Substitutions in an antibody against a DUF3291 domain-containing protein

An arginine on a helix of this DUF3291 domain-containing protein meets three side chains of an antibody Fv at once: an isoleucine, a tyrosine and an aspartate. The site around it is mostly helical. All structures and binding effects here are computed, not measured.

Target: MFISVTRLHLSGKRKLPGFSLHTLRSTIQLKKAPGLKFSSFNKEGWTTFWTLTVWENKEMMRNYRNTGHHLEAMKASWKLADELEYIHWESGNIPIWDECKRKLHAEYGRG

Starting antibody: VH: QITLKESGPTLVKPTQTLTLTCTFSGFSLKNIYVAISWIRQPPGKALEWLASIYSDDGKVYNPSLKSRLTVTKDTSKNQVVLTMTNMDPVDTATYYCARLDYGTIHYWGQGTLVTVSS VL: DIQMTQSPSSLSTSVGDRVTITCRASQDISNLLAWYQQKPGKAPKLLIYDASNLESGVASRFSGSGSGTDFTFTISSLQPEDVATYFCQQGYTAPITFGQGTKLEIK

In silico complex, binder last:
Amino acid sequence: MFISVTRLHLSGKRKLPGFSLHTLRSTIQLKKAPGLKFSSFNKEGWTTFWTLTVWENKEMMRNYRNTGHHLEAMKASWKLADELEYIHWESGNIPIWDECKRKLHAEYGRG
Amino acid sequence: QITLKESGPTLVKPTQTLTLTCTFSGFSLKNIYVAISWIRQPPGKALEWLASIYSDDGKVYNPSLKSRLTVTKDTSKNQVVLTMTNMDPVDTATYYCARLDYGTIHYWGQGTLVTVSS
Amino acid sequence: DIQMTQSPSSLSTSVGDRVTITCRASQDISNLLAWYQQKPGKAPKLLIYDASNLESGVASRFSGSGSGTDFTFTISSLQPEDVATYFCQQGYTAPITFGQGTKLEIK
């Protein structure tokens, strides 16, 4: 299985309405995406958001990532967010959030 | 200062394999939402997208041509290579290398005319 | 596949006239639509991206509008150097698709 984890930090609480709209549209696309095996969201405070998605393979994750409302959202993300970080790996198991966060922070030199 | 340039044969016989190279400069392919893409245009006709390759080696092909297309890259040389098998006279077109940024083509190569005839 | 339909297929008009070209997508593409100009023997040139944003270095007489399925490209006052073929392109999903083009000529 292919694991994708994204961490996004909004530049301020005023960005929440725009972020919520993009998240809603991207989530509708995600639920229809071929190859999606699992998804989970995690919120830290008001402005930090984590996304975990698990895919049959990397190609199916890329097809979701680079199309549609998600592509539009990523285009807009630099207006809403001051941090956007992501990691990918392969695993036979769906990770728990502690593992996801440790891996991402380690990739960005915070581990 | 950003440029893309197509190179390869201008005449190909039917059934042969076409190999085209795109050499780009003025940027590095690092953003996962940026791709080098191949687009063709038969004389007097509409543009047709063929394939894209992203910085993370993600490859997307036009479904109608997927069995005939292969795209690869060599990031150390700033090159992308398109291979198209079993060429036919209907494949006669100008072939463009282009940079696709978040779904928009901001930069085009000059194009190369490939004629397929016996 | 998302079909892009342009209208008109050709247009002949006078210097100084307002030119309007339309593009319709077969499904919602949000604002992920671009407009290109192509002169004979040359590669296309980007004019408008994300439906309404003017590309850097492009003259202000060019503009675009629309969202969803219906998009409009406008030249406010036609100049002699604007004789070309104009294309729309959707970047919402693969396969990336183009309109068939509108050939613009001067009377």
């Amino acid at each position: 299985m292919f694991i994708s984890v994204t961490r996004l930090h909004l530049s301020g609480k005023r960005k929440l309405p725009g972020f919520s709209l993009h998240t809603l549209r991207s989530t509708i696309q995600l639920k229809k995406a071929p190859g999606l095996k699992f998804s989970s969201f995690n919120k830290e405070g008001w402005t930090t958001f984590w996304t975990l998605t698990v895919w049959e393979n990397k190609e199916m994750m890329r097809n979701y990532r680079n199309t549609g409302h998600h592509l539009e959202a990523m285009k807009a993300s630099w207006k809403l967010a001051d941090e956007l970080e992501y990691i990918h790996w392969e695993s036979g198991n769906i990770p728990i959030w502690d593992e996801c966060k440790r891996k991402l922070h380690a990739e960005y030199g915070r581990g | 200062q950003i440029t893309l340039k197509e190179s390869g044969p201008t005449l190909v016989k039917p059934t042969q394999t076409l190999t085209l190279t795109c050499t780009f400069s003025g940027f590095s392919l690092k953003n996962i939402y940026v791709a080098i893409s191949w687009i063709r245009q038969p004389p007097g006709k509409a543009l047709e997208w063929l394939a894209s390759i992203y910085s993370d080696d993600g490859k997307v092909y036009n479904p109608s041509l997927k069995s005939r297309l292969t795209v690869t890259k060599d990031t150390s040389k700033n090159q992308v290579v398109l291979t198209m098998t079993n060429m036919d006279p209907v494949d006669t077109a100008t072939y463009y290398c282009a940079r696709l940024d978040y779904g928009t083509i901001h930069y085009w190569g000059q194009g190369t005319l490939v004629t397929v005839s016996s | 596949d998302i079909q892009m339909t342009q209208s008109p297929s050709s247009l002949s008009t006078s210097v100084g006239d307002r030119v309007t070209i339309t593009c319709r997508a077969s499904q919602d593409i949000s604002n992920l639509l671009a407009w290109y100009q192509q002169k004979p023997g040359k590669a296309p040139k980007l004019l408008i991206y994300d439906a309404s944003n003017l590309e850097s270095g492009v003259a202000s007489r060019f503009s675009g509008s629309g969202s969803g399925t219906d998009f409009t490209f406008t030249i406010s006052s036609l100049q002699p150097e604007d004789v070309a073929t104009y294309f729309c392109q959707q970047g919402y999903t693969a396969p990336i698709t183009f309109g068939q083009g509108t050939k613009l000529e001067i009377k």

H: and L: mark the antibody's heavy and light chains, each numbered sequentially, and unprefixed residues belong to the target. Each trial alters the parent sequence, meaning the best design so far.

Will the target be bound less tightly after L:Asn31→Gly + L:Tyr92→Glu? Prediction: yes, far less tightly. In the parent sequence, L:Asn31 only grazes Glu72, while L:Tyr92 in CDR-L3 lies against Gly68 and His69 and hydrogen-bonds to both. The variant cannot be placed reliably on the target. Losing the ring is a plausible cause, but this trial does not separate the substitutions.

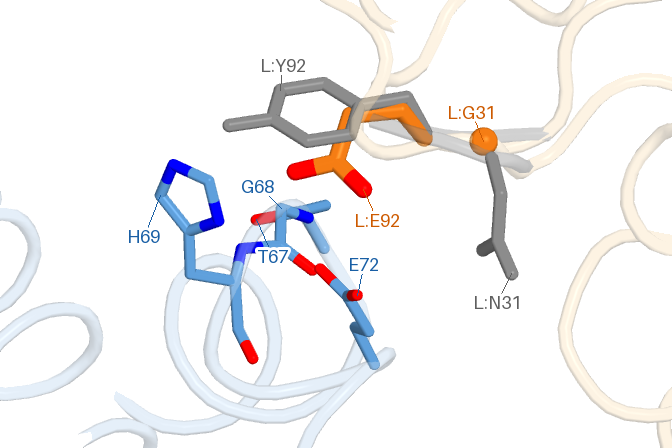
L:Asn31→Gly + L:Tyr92→Glu overlaid on the parent pose near Gly68, His69 and Glu72, with old side chains gray, new ones orange and target residues blue. Dashes in these pictures mark polar contacts in a single prediction; the text counts only contacts that most of the models share.

In which direction does L:Tyr92→Asn push binding? Prediction: steeply downward. Again no dependable complex emerges, this time from a single change. Asparagine can form hydrogen bonds but probably cannot cover Gly68 and His69 as a broad ring does, a limitation glutamate shares.

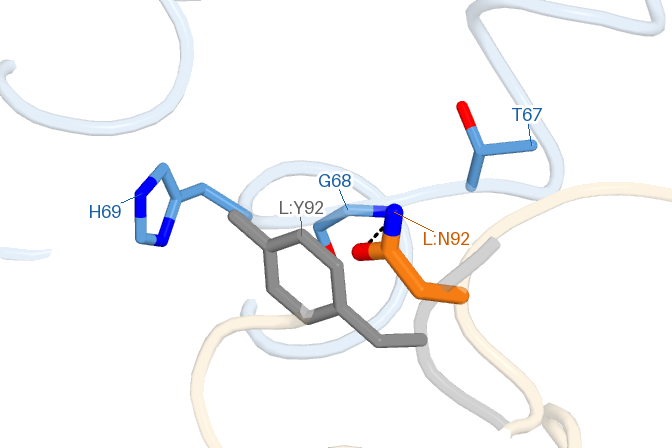
L:Tyr92→Asn beside Thr67, Gly68 and His69.

Does H:Gly103→Lys lose or gain affinity relative to the parent sequence? Prediction: it loses a great deal. This CDR-H3 glycine just brushes Leu71, and the lysine's contacts are uncertain. A long, positive side chain may find little room beside that hydrophobic residue, and nearby Lys75 could repel it.

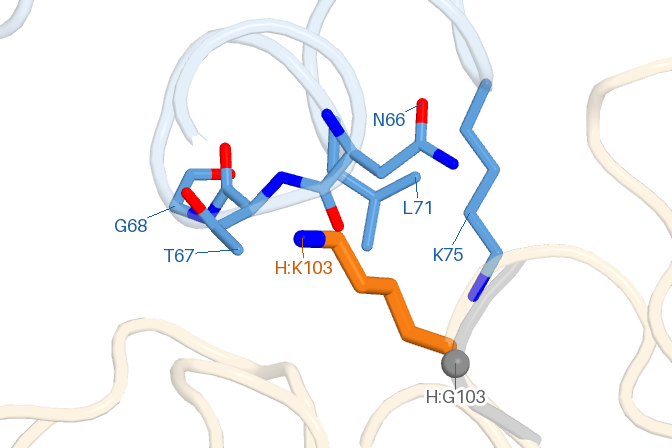
H:Gly103→Lys overlaid on the parent pose near Leu71 and Lys75.

Will the target be held less tightly after H:Thr104→Glu? Prediction: no, about equally tightly. The CDR-H3 threonine hardly reaches Lys75, whereas glutamate forms a salt bridge with it. However, the backbone hydrogen bond between H:Tyr102 and Lys75 disappears. Gain and loss may cancel, and threonine stays.

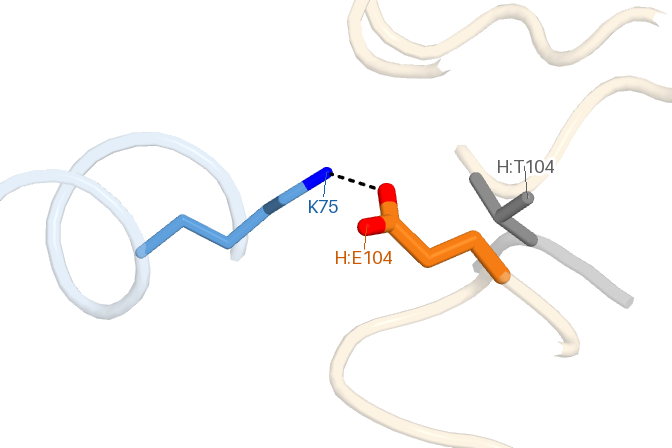
H:Thr104→Glu beside Lys75.

Which way does L:Ser30→Asp move binding? Prediction: sharply downward. The CDR-L1 serine hydrogen-bonds to Glu72. The variant has no trustworthy binding geometry, but replacing a hydroxyl donor with a carboxylate would likely remove that bond and bring two negative charges together.

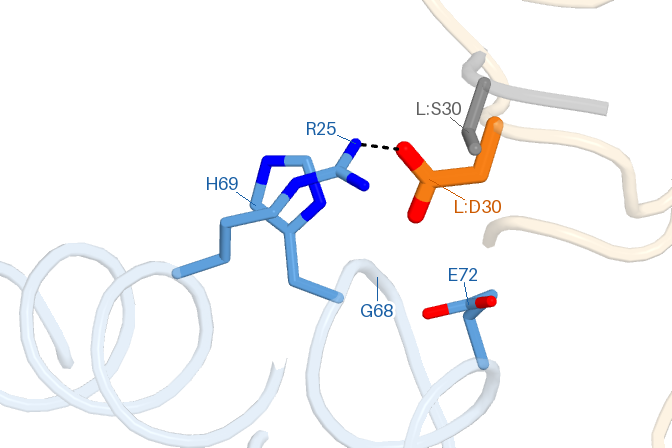
L:Ser30→Asp with Arg25, Gly68, His69 and Glu72.

Is affinity lost or gained with H:Asp56→Tyr + H:Gly58→Ser? Prediction: much is lost. In CDR-H2, H:Asp56 forms salt bridges with Arg62 and Arg65 and a backbone hydrogen bond with Arg62, which H:Gly58 only skims. How the variant would sit is unclear. Removing the arginines' charge partner is the likeliest explanation, although neither substitution is tested alone.

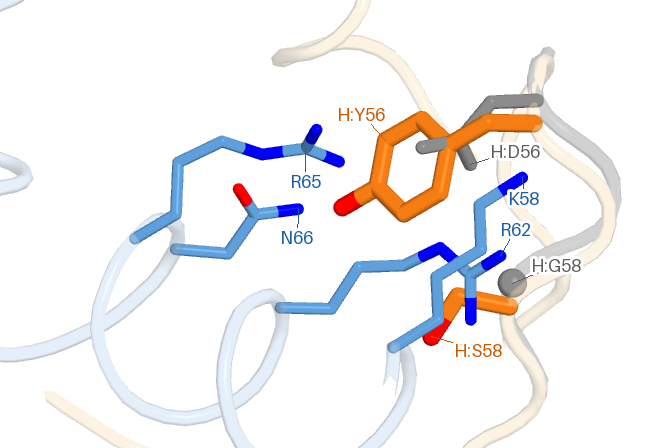
H:Asp56→Tyr + H:Gly58→Ser overlaid on the parent pose near Arg62, Arg65 and Asn66.

Will the target be bound less tightly after L:Asn31→Ser? Prediction: no, more tightly. Both side chains make only marginal contact with Glu72, and neighbouring L:Leu32 loses its packing against Lys75, so the contacts do not explain the gain. L:Ser31 joins the parent sequence.

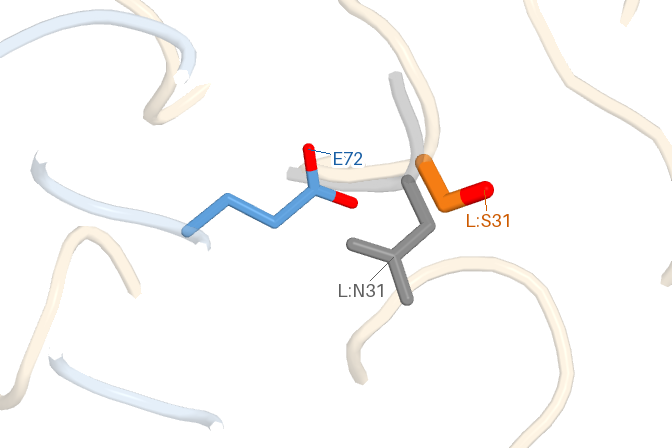
L:Asn31→Ser beside Glu72.

In which direction does H:Ile32→Leu + H:Tyr33→Phe push binding? Prediction: upward. In CDR-H1, leucine preserves isoleucine's packing against Arg65 and Tyr86 and its backbone hydrogen bond to Asn66. Phenylalanine still meets Arg65 and Met74 and adds Asn66, against which H:Tyr54 stops packing. A ring without a hydroxyl may suit the surface near Met74, but either substitution could be responsible. Both are carried forward.

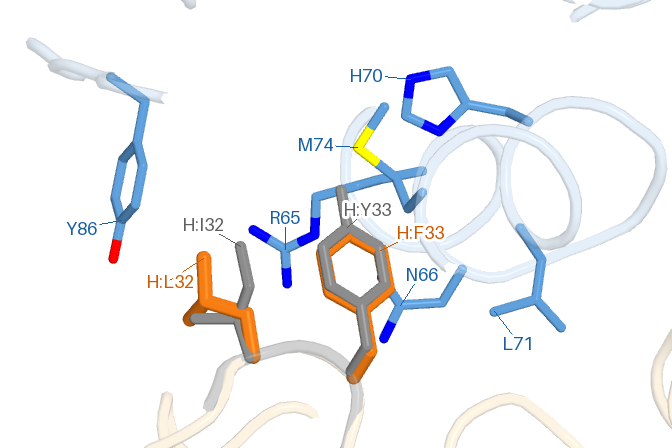
H:Ile32→Leu + H:Tyr33→Phe with Arg65, Asn66, Met74 and Tyr86.

Does the H:Gly58→Pro variant lose or gain affinity? Prediction: it loses affinity. Proline rests against Arg62, which glycine scarcely reaches, yet the added contact does not pay. Proline restricts the backbone and lacks an amide hydrogen, so it may strain CDR-H2.

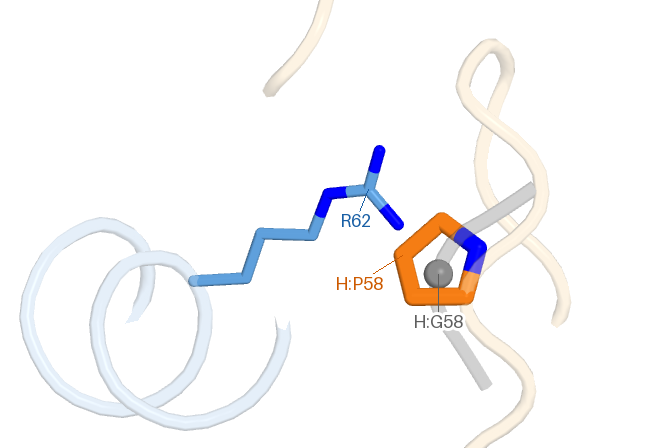
H:Gly58→Pro beside Arg62.

Will the antibody's hold loosen after H:Tyr102→Arg? Prediction: yes, greatly. This CDR-H3 tyrosine lies across Leu71, Met74 and Lys75, with a backbone hydrogen bond to the lysine. The arginine variant yields no convincing complex. Its charge probably suits neither the two hydrophobic residues nor the positive Lys75.

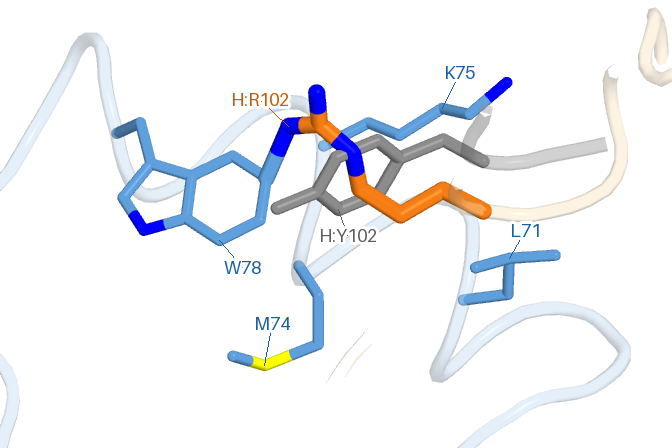
H:Tyr102→Arg with Leu71, Met74, Lys75 and Trp78.

Does H:Phe33→Tyr + H:Tyr102→Phe lose or gain affinity against the parent sequence? Prediction: it loses affinity. H:Tyr33 keeps Arg65 and Met74 but trades Asn66 for His70. H:Phe102 retains the old packing and adds Trp78, but lacks the backbone hydrogen bond to Lys75. Elsewhere, H:Asn31 meets Trp78, H:Tyr54 regains Asn66, and H:Thr104 hydrogen-bonds to Lys75. These added contacts leave the decline unexplained, and neither substitution can be singled out.

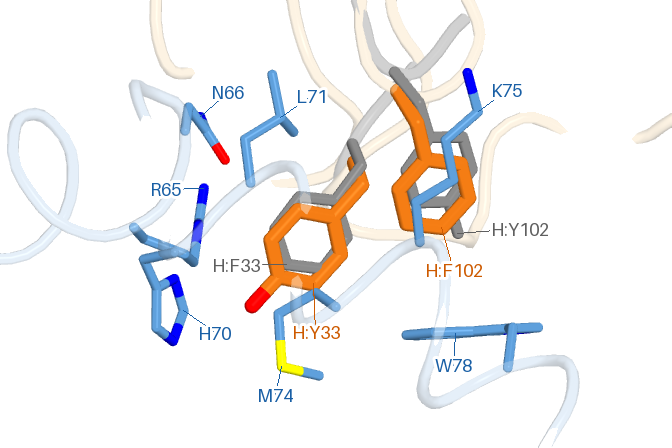
H:Phe33→Tyr + H:Tyr102→Phe with Arg65, His70, Met74, Lys75 and Trp78.

Is affinity lost or gained with L:Leu32→Asp? Prediction: it falls heavily. In the current parent sequence, this CDR-L1 leucine leans on Glu72 and Lys75. Aspartate's contacts cannot be assigned, but it offers less nonpolar surface, and repulsion from Glu72 may outweigh any attraction to Lys75.

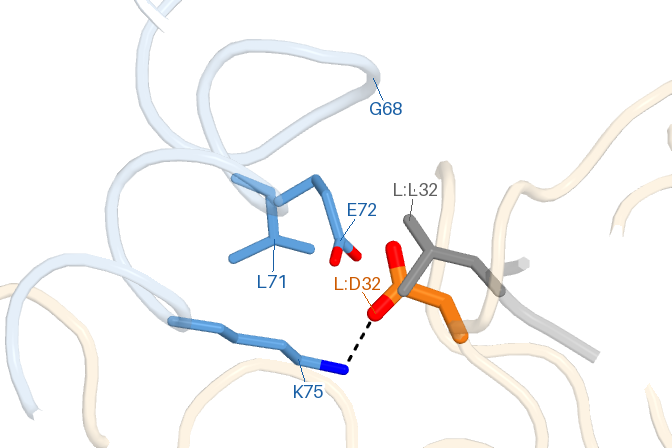
L:Leu32→Asp with Leu71, Glu72 and Lys75.

Will the target be bound less tightly after H:Gly58→Tyr? Prediction: no, far more tightly. Where glycine only grazes Arg62, tyrosine spreads over Arg62, Asn63 and Asn66 and hydrogen-bonds to Asn63. H:Phe33 also gains contact with Leu71. The ring seems to fill unused space along the helix without the backbone constraint of proline. H:Tyr58 enters the parent sequence.

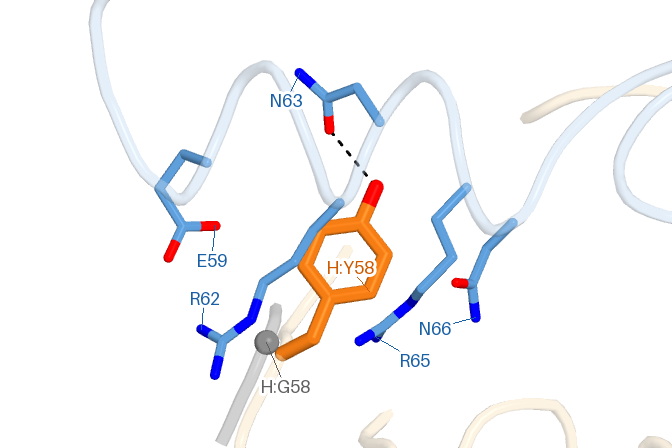
H:Gly58→Tyr with Arg62, Asn63 and Asn66.

In which direction does L:Gly91→Val push binding? Prediction: downward. This CDR-L3 glycine lightly touches Leu71, and valine makes only glancing contact with Leu71 and Lys75. The contacts offer no clear cause, though a branched side chain might disturb the loop.

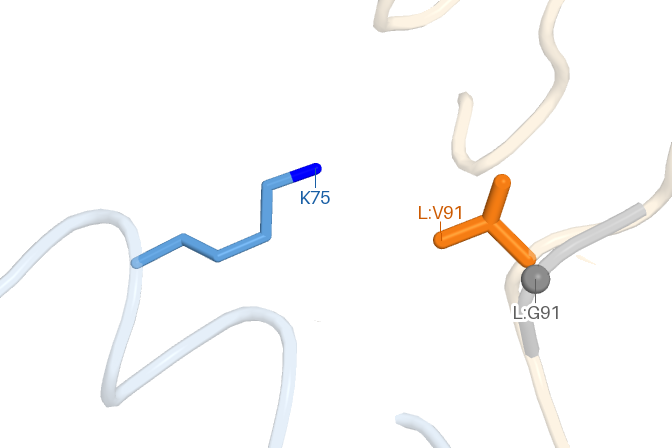
L:Gly91→Val near Lys75.

Does H:Tyr54→His + L:Tyr49→Arg lose or gain affinity? Prediction: it loses affinity. In CDR-H2, histidine turns a faint contact with Asn66 into a hydrogen bond. Neither L:Tyr49 nor L:Arg49, in the framework, engages the target consistently. The cost may be indirect, and it cannot be assigned to either substitution.

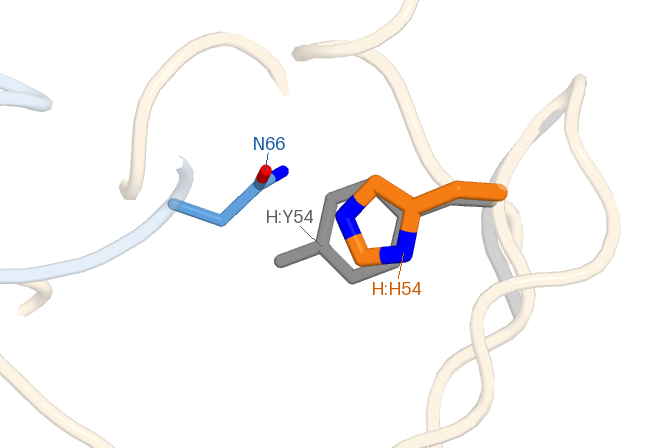
H:Tyr54→His beside Asn66.

The best design overall combines L:Asn31→Ser + H:Ile32→Leu + H:Tyr33→Phe + H:Gly58→Tyr and is predicted to bind far better than the starting antibody.

Final antibody: VH: QITLKESGPTLVKPTQTLTLTCTFSGFSLKNLFVAISWIRQPPGKALEWLASIYSDDYKVYNPSLKSRLTVTKDTSKNQVVLTMTNMDPVDTATYYCARLDYGTIHYWGQGTLVTVSS VL: DIQMTQSPSSLSTSVGDRVTITCRASQDISSLLAWYQQKPGKAPKLLIYDASNLESGVASRFSGSGSGTDFTFTISSLQPEDVATYFCQQGYTAPITFGQGTKLEIK

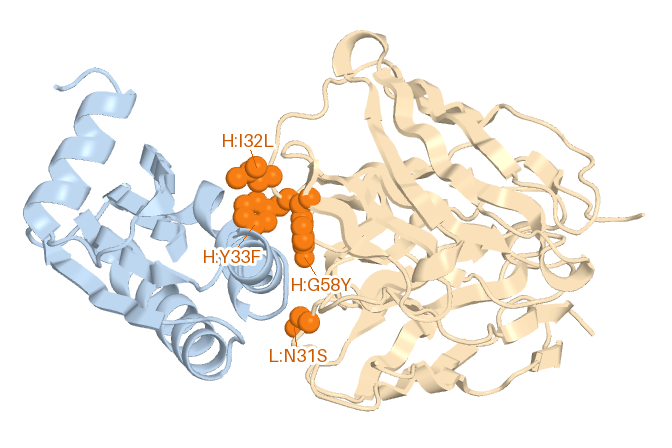
The final complex, with the target pale blue, the antibody pale orange and side chains that differ from the start as orange spheres.

Against this target, the predictions favor aromatic rings over several patches: H:Tyr58 along Arg62, Asn63 and Asn66, H:Phe33 and H:Tyr102 around Leu71 and Met74, and L:Tyr92 at Gly68 and His69. H:Leu32 adds aliphatic packing against Arg65 and Tyr86. The favored design sets acidic residues opposite positive charges, with H:Asp56 facing Arg62 and Arg65 and L:Asp50 facing Lys75. Near Glu72 it keeps neutral side chains: the hydrogen-bonding L:Ser30, the small L:Ser31 and the nonpolar L:Leu32.

The predictions disfavor acids near Glu72, charged or small polar replacements for the interface rings, proline in place of H:Gly58, and the bulkier residues tried at H:Gly103 and L:Gly91. An extra salt bridge or hydrogen bond does not by itself ensure better predicted binding, so each needs weighing against what changes around it.